The target was a ProQ/FINO family protein from Escherichia coli: HEQAPIPVGVDVYDFFFFPGERRHTGPSPVRWVGRFVKGTFPRQPHWTHEFTHNCVEKVKSLFPHLRAESGGFLPLKIGITNDFAAFLTEHPETELTLDEWSCAISCITTRQVYLLRTAVAGIPRYGLDGLPAGQVSECDAQNARRWLAVREKQKLKMKTMQEQTASTEKIER

The starting nanobody, numbered sequentially along its chain, was: QVQLVESGGGLVQVGGSLRLSCVVSGSNLIPSKRGWYRQAPGKRREMVADITINGRTEYAGSVKGRFTISRDNAKKTSYLQMNNVKPEDTGVYYCRLSFLRDYWGQGTQVTVSS

The predicted pose of the binder on its target:
């Protein structure tokens, strides 16, 4: 029996590790996302843009101490999701589920500002309580830098395509 | 470092009112349970009031209807409003913050006089 493919309209590189892949040219978004936050949480079909936005806002509201004054999240402790699961056991009234947390963390750790913060080895990571808990490793910093480079390349491709489309429309007039 | 600092304690007459405050410094642990405990001379520390992350409150029977716990997350502060105080309310009042572990203040003395 063939396994159903990942949902249409989602970048395959964003959601899972390819089995048996031994050589990979450049950074892979799927592998890279899994490396930044321990406790693998593959994307779910119900993690729509709207759902994700709401989850991120809940985390911002509950854990403002994980955010820098300049905006965006501080580098997070490896294993922080396990700490959140333990927190839920102690605070069952919390209106944020592990699924919602995982959705938010997946989004937060791939944002430009987060990648910039984790692109330097030795930068402190922060636990759920907002206290220092480990540091960004050289491996993680290198992966953040690779992800940033991929995004810059994608921005240039989109800008070029927009310029070509605009030029074509002017000629047709 | 997370630190809790109580204020507002002191001398109050029977039937009077007093408001205690507890400010958190070092980290903003908004998703925390906040509480007030008290200890009279020769007795164990006892719970007075708790307030959950969602604002649900619980009170010791001896203070229900007279004391109100509240919180102001923007100010990192919890409050204990003590009304219609009685002599048995005399003691050292400690604020508590429960997150992944418990944090305690140093305590503030409340003395009810006739």
């Amino acid at each position: 029996h063939e396994q159903a493919p990942i949902p249409v309209g989602v970048d395959v590189y964003d959601f899972f590790f390819f089995p048996g892949e031994r050589r990979h040219t450049g950074p892979s978004p799927v592998r890279w996302v899994g490396r930044f936050v321990k406790g693998t949480f593959p994307r779910q079909p119900h993690w729509t843009h709207e759902f994700t936005h709401n989850c991120v806002e809940k985390v911002k509201s509950l854990f403002p101490h994980l955010r820098a004054e300049s905006g965006g999240f501080l580098p997070l402790k490896i294993g922080i999701t396990n700490d959140f699961a333990a927190f839920l056991t102690e605070h069952p009234e919390t209106e944020l589920t592990l699924d919602e947390w995982s959705c938010a963390i997946s989004c937060i750790t791939t944002r430009q500002v987060y990648l910039l913060r984790t692109a330097v080895a030795g930068i402190p990571r922060y636990g759920l309580d907002g206290l220092p808990a480990g540091q960004v490793s050289e491996c993680d910093a290198q992966n953040a830098r690779r992800w940033l480079a991929v995004r810059e390349k994608q921005k240039l491709k989109m800008k070029t395509m927009q310029e070509q489309t605009a030029s074509t429309e002017k000629i047709e007039r | 470092q997370v630190q809790l600092v109580e204020s507002g304690g002191g001398l109050v007459q029977v039937g009077g009112s007093l408001r205690l405050s507890c400010v958190v410094s070092g980290s903003n642990l908004i998703p925390s349970k906040r509480g007030w405990y008290r200890q009279a001379p020769g007795k164990r520390r006892e719970m007075v009031a708790d307030i959950t992350i969602n604002g649900r409150t619980e009170y010791a029977g001896s203070v229900k209807g007279r004391f109100t716990i509240s919180r102001d997350n923007a100010k990192k502060t919890s409050y204990l409003q003590m009304n219609n105080v009685k002599p048995e309310d005399t003691g050292v009042y400690y604020c508590r913050l429960s997150f992944l572990r418990d944090y305690w203040g140093q305590g503030t003395q409340v003395t009810v006089s006739s």

Every structure was computed, and each mutation's effect was inferred from how a prediction rated the interface, with nothing measured.

The first variant, P31Y in CDR1, ranked lower than the starting design. The proline had nestled against the target's L62, F63, H65 and F87, and with tyrosine no reliable binding pose emerged. The larger ring may have been too much for that space.

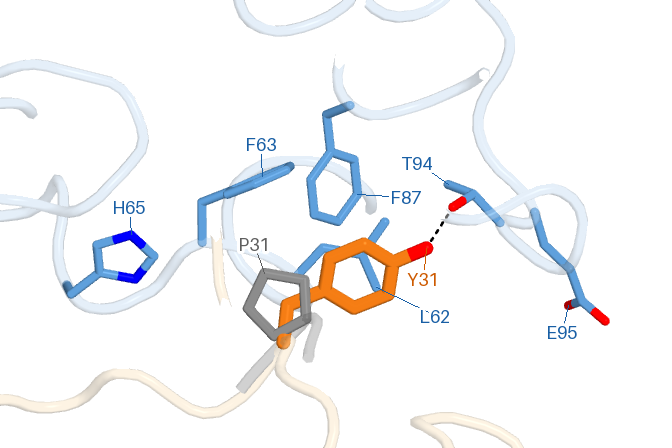
P31Y near the target's L62, F63, H65 and F87, with the old side chain gray, the new one orange and target residues blue. These views use one predicted model apiece and draw its polar contacts as dashes; only those that persist from model to model count as bonds in the text.

L29N, also in CDR1, outperformed the starting design in silico and became the running best. Leucine had rested on the target's D129, whereas asparagine only grazed H65. The loop lost hydrogen bonds to both residues, while the binder's I30 gained packing on H65 and its L100 on A86. Any benefit may have come from this resettling.

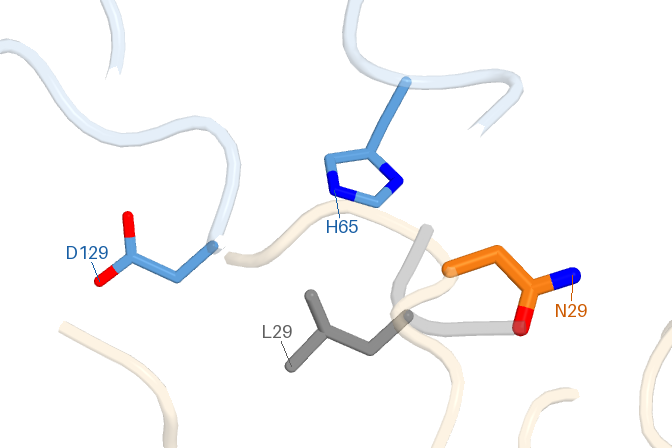
L29N with the target's H65 and D129.

With I30Y added, the design ranked far lower. Isoleucine had lain against the target's H65 and D129, and tyrosine left the pose uncertain, perhaps because this arrangement of the loop could not accommodate a ring.

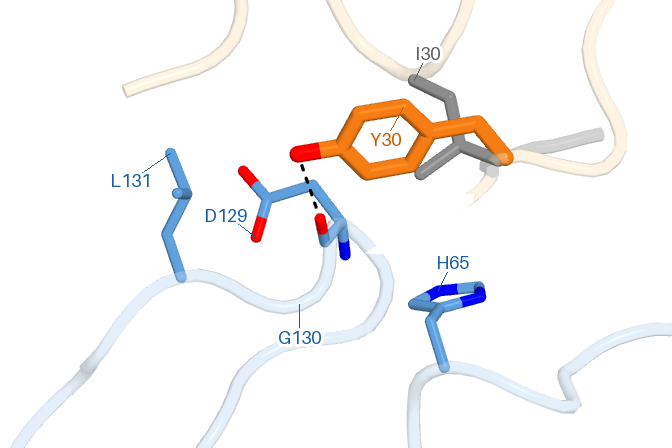
I30Y with the target's H65, D129, G130 and L131.

The pair P31A and I53Y was far inferior by the score. Proline had touched the target's L62, F63 and F87, while I53, in CDR2, had packed against F87 and H91 and made a backbone hydrogen bond to E93. No dependable pose remained to show which change mattered.

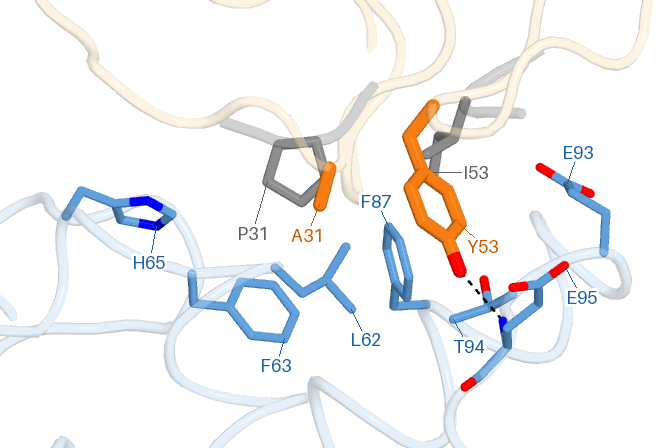
P31A and I53Y near the target's L62, F63, F87 and E93.

I53Y alone also underperformed the running best by a wide margin. Replacing the compact side chain beside the target's F87 and H91 was enough to unsettle the prediction, so the previous result needed no contribution from alanine.

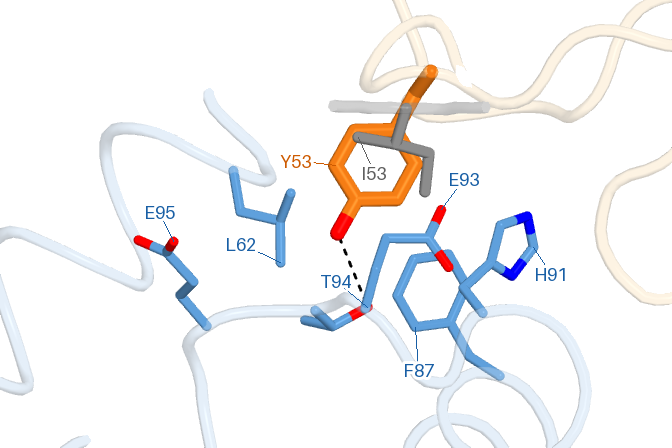
I53Y near the target's F87, H91 and E93.

D102S, in CDR3, ranked higher and was carried forward. Neither residue made steady contact with the target, so the contacts did not explain the gain. Removing a negative charge might have helped near a site bearing several acidic residues.

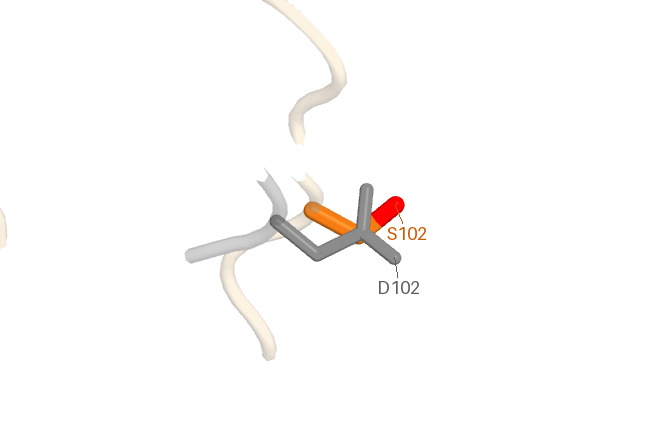
D102S, with no target residue close enough to be drawn.

Together, N29L and P31A were superior by the score and gave a new running best. The restored leucine lay against the target's H65 and D129, and alanine kept L62 and F63 while giving up F87. The binder's S27 and N28 recovered their hydrogen bonds to D129 and H65, and its I30 moved from those two residues to P64. Leucine had earlier ranked below asparagine, so its value may have depended on its neighbors, but neither mutation could be credited alone.

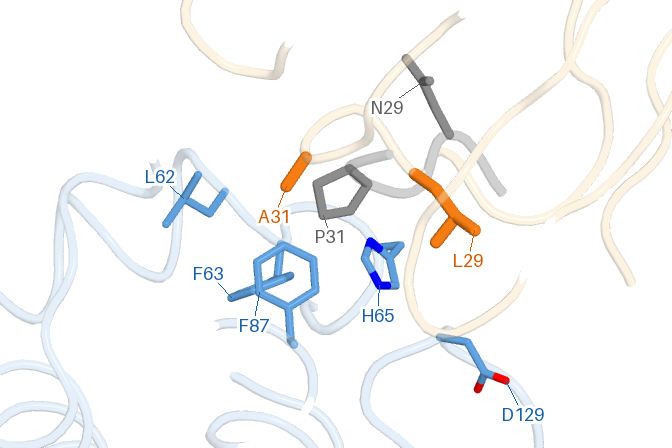
N29L and P31A with the target's L62, F63, H65, F87 and D129.

Tried on this background, I30Y ranked far lower. Tyrosine leaned on the target's P64 just as isoleucine had, so the contacts offered no explanation for the drop.

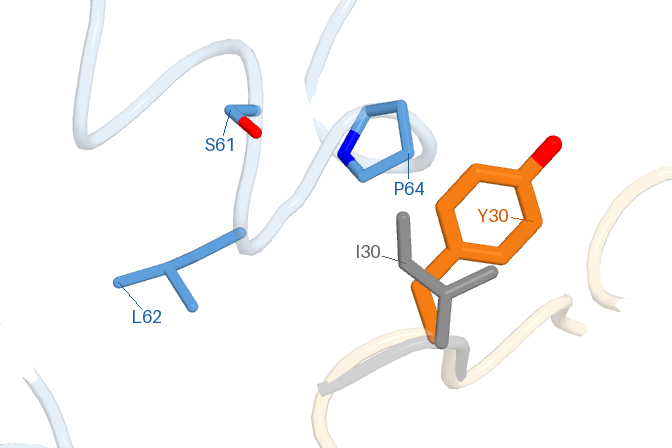
I30Y with the target's S61, L62 and P64.

A variant combining A31S, I53V and N54D fell far below the running best in silico. Serine hydrogen-bonded to the backbone of the target's L62 but lost F63. The shorter valine no longer reached F87 or H91 and only brushed E93. Aspartate lost asparagine's hydrogen bond to the E93 backbone and set one acid against another. The binder's S98 also lost its backbone bond to H91. Thinner packing and charge repulsion were both plausible causes.

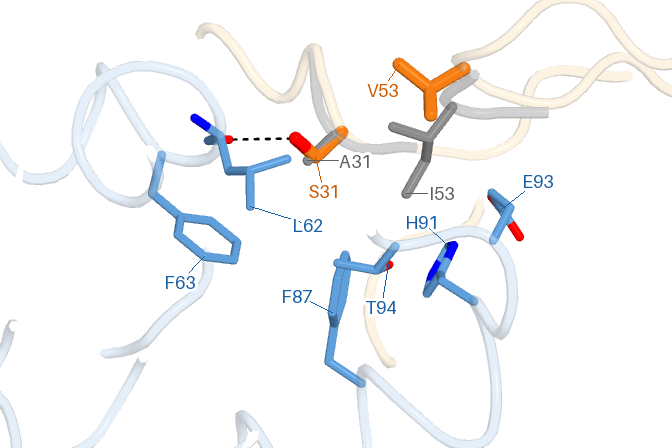
A31S and I53V with the target's L62, F63, F87, H91 and E93.

F99D, in CDR3, was far inferior by the score. Phenylalanine had packed among the target's F63, F87, L128 and D129, with a backbone hydrogen bond to H91. Aspartate yielded no trustworthy pose, as one might expect from a small acid in a largely hydrophobic patch beside another acid.

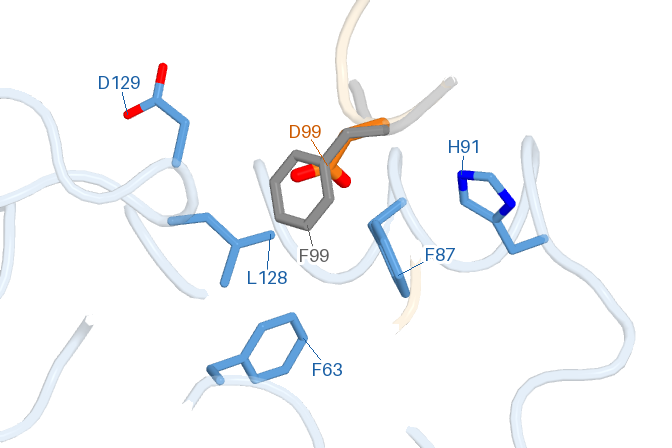
F99D laid onto the earlier design's pose, with the target's F63, F87, H91, L128 and D129.

I53Y, applied to the current running best, ranked about level with it and was not kept. Tyrosine left the target's F87 and H91 to lie along L62, E93 and T94, hydrogen-bonding to the backbone of E95. The binder's N54 lost its hold on E93, and A31 traded F63 for F87, so gains and losses may have cancelled. The same mutation had been very costly before, which suggested that its effect depended on the rest of the binder.

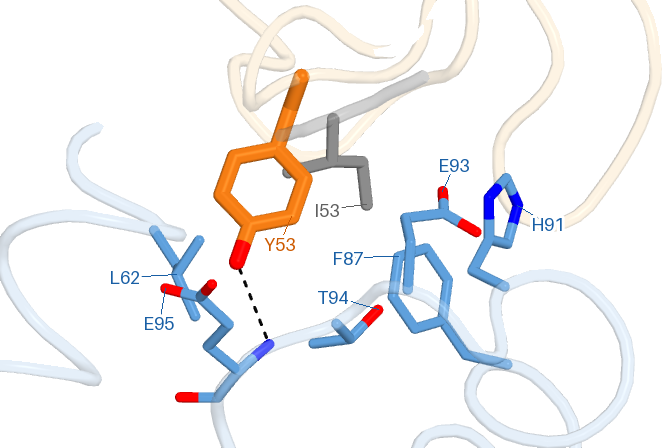
I53Y with the target's L62, F87, H91, E93, T94 and E95.

R56K left the ranking essentially unchanged, and arginine stayed. This CDR2 swap preserved the positive charge, and neither side chain engaged the target consistently.

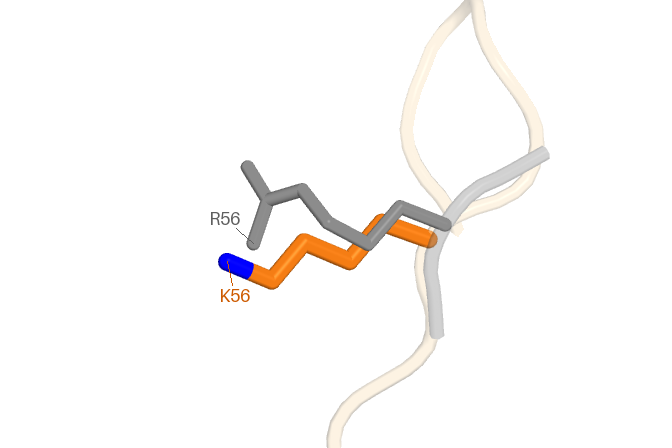
R56K, with no target residue near enough to be drawn.

I53D with S98N underperformed in silico. Aspartate gave up the packing on the target's F87 and H91 and brought a negative charge close to E93. In CDR3, asparagine lost serine's backbone bond to H91 and only skimmed E90 and H91. The binder's N28 and N54 lost hydrogen bonds too. Repulsion probably contributed, though the two mutations were not separated.

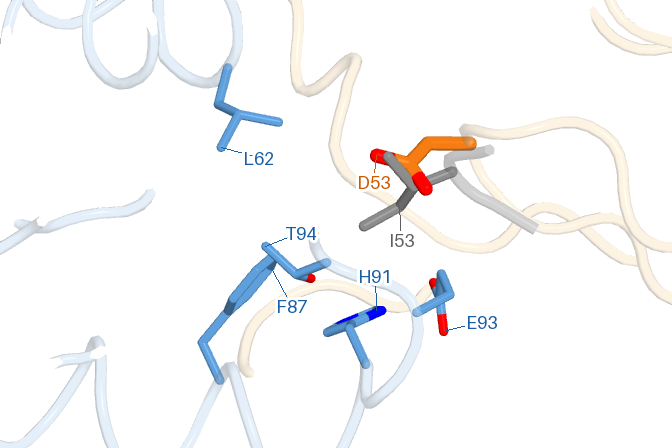
I53D with the target's L62, F87, H91, E93 and T94.

F99L ranked far lower. Leucine was still hydrophobic, yet the pose became uncertain once the ring among the target's F63, F87 and L128 was gone. This patch seemed to require a particular reach or shape as well.

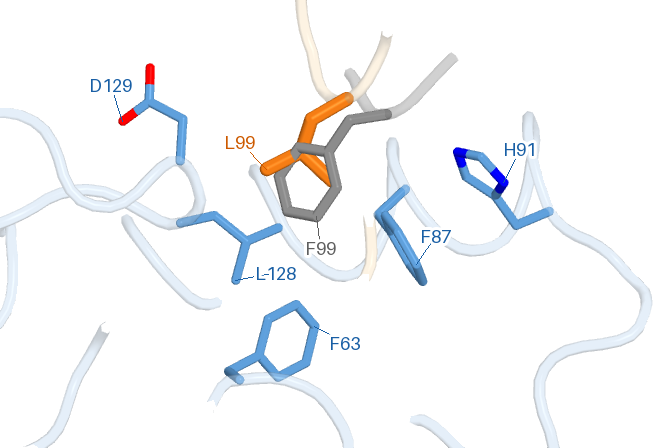
F99L with the target's F63, F87, H91, L128 and D129.

The triple mutant T52N, N54H and F99M was inferior by the score. Asparagine stayed against the target's E93, and histidine kept the bond to that residue's backbone while adding packing on E95. Methionine, longer and more flexible than leucine, preserved all of phenylalanine's contacts. The binder's Y103 gained a hydrogen bond to D129, while its L100 lost A86. With so much retained, the contacts did not account for the decline.

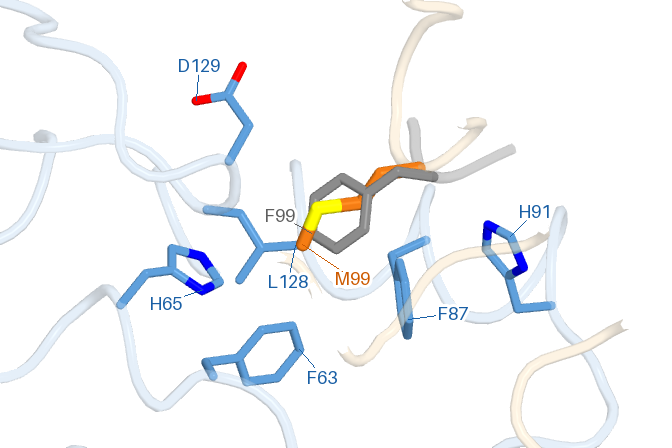
F99M with the target's F63, H65, F87, H91, L128 and D129.

L29Q underperformed the running best by a large margin. Leucine had rested against the target's H65 and D129, and glutamine gave no convincing pose. Polarity alone was an unlikely reason, since asparagine had helped earlier, so side-chain length or the changed surroundings may have mattered.

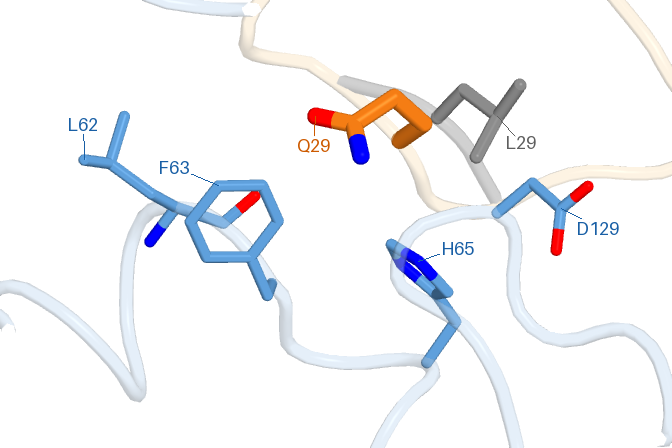
L29Q with the target's L62, F63, H65 and D129.

S27L, I30Y and I53Y together ranked higher and became the running best. In CDR1, leucine exchanged serine's hydrogen bond to the backbone of the target's D129 for packing on H65 and G130, and Y30 covered L62 as well as P64. Y53 again lay along L62, E93 and T94 and bonded to the E95 backbone. The binder's N54 gained a hydrogen bond to E95, while L29 lost D129 and A31 lost F63. On their own in this background, I30Y had ranked far lower and I53Y about level, while S27L was never tried alone. The gain therefore belonged to the combination, perhaps because it spread more hydrophobic surface over the target's L62, P64 and H65.

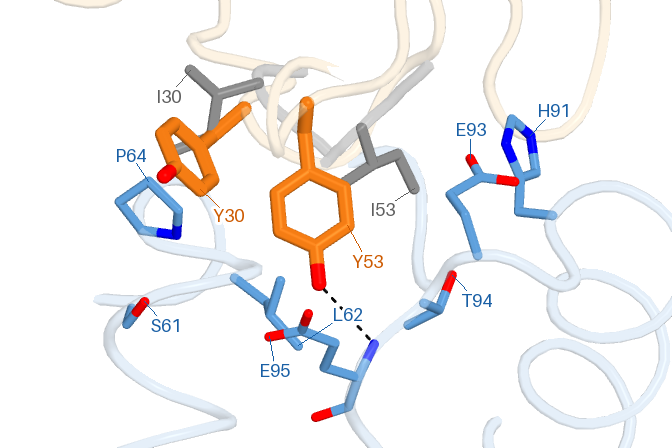
I30Y and I53Y with the target's L62, P64, E93, T94 and E95.

That variant was the best overall, ranking far higher than the start, with a confidently predicted interface. It carried S27L, I30Y, P31A, I53Y and D102S, and its sequence was: QVQLVESGGGLVQVGGSLRLSCVVSGLNLYASKRGWYRQAPGKRREMVADITYNGRTEYAGSVKGRFTISRDNAKKTSYLQMNNVKPEDTGVYYCRLSFLRSYWGQGTQVTVSS

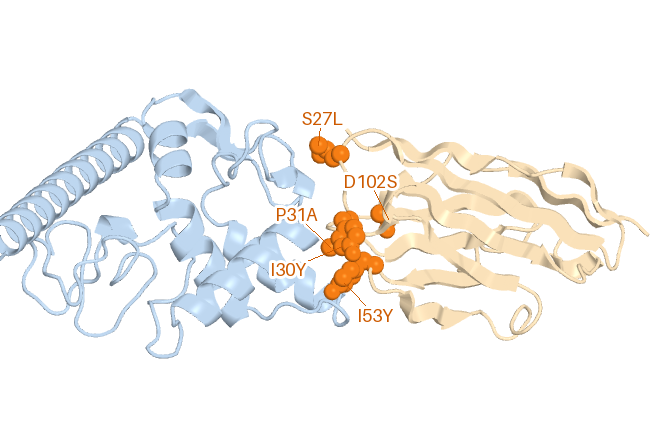
The whole final complex, with the target pale blue, the binder pale orange and side chains that differ from the start as orange spheres.

So what did this target want from a binder? The predictions favored phenylalanine at binder position 99, set among the target's F63, H65, F87, L128 and D129 and hydrogen-bonded through its backbone to H91, with the binder's L100 packing alongside. Over the target's L62, P64 and H65, they favored a largely hydrophobic CDR1, with leucines at 27 and 29, tyrosine at 30, a small residue at 31 and the backbone bond from N28. Along the target's E93 to E95, they favored uncharged CDR2 residues that could pack and hydrogen-bond, here T52, Y53 and N54.

They disfavored aspartate or leucine at binder position 99, tyrosine at 31 and glutamine at 29. Variants with an acid at 53 or 54 ranked lower, and serine was preferred to aspartate at 102. The tyrosines at 30 and 53 were favored only together and alongside L27, so those three positions were best treated as a set.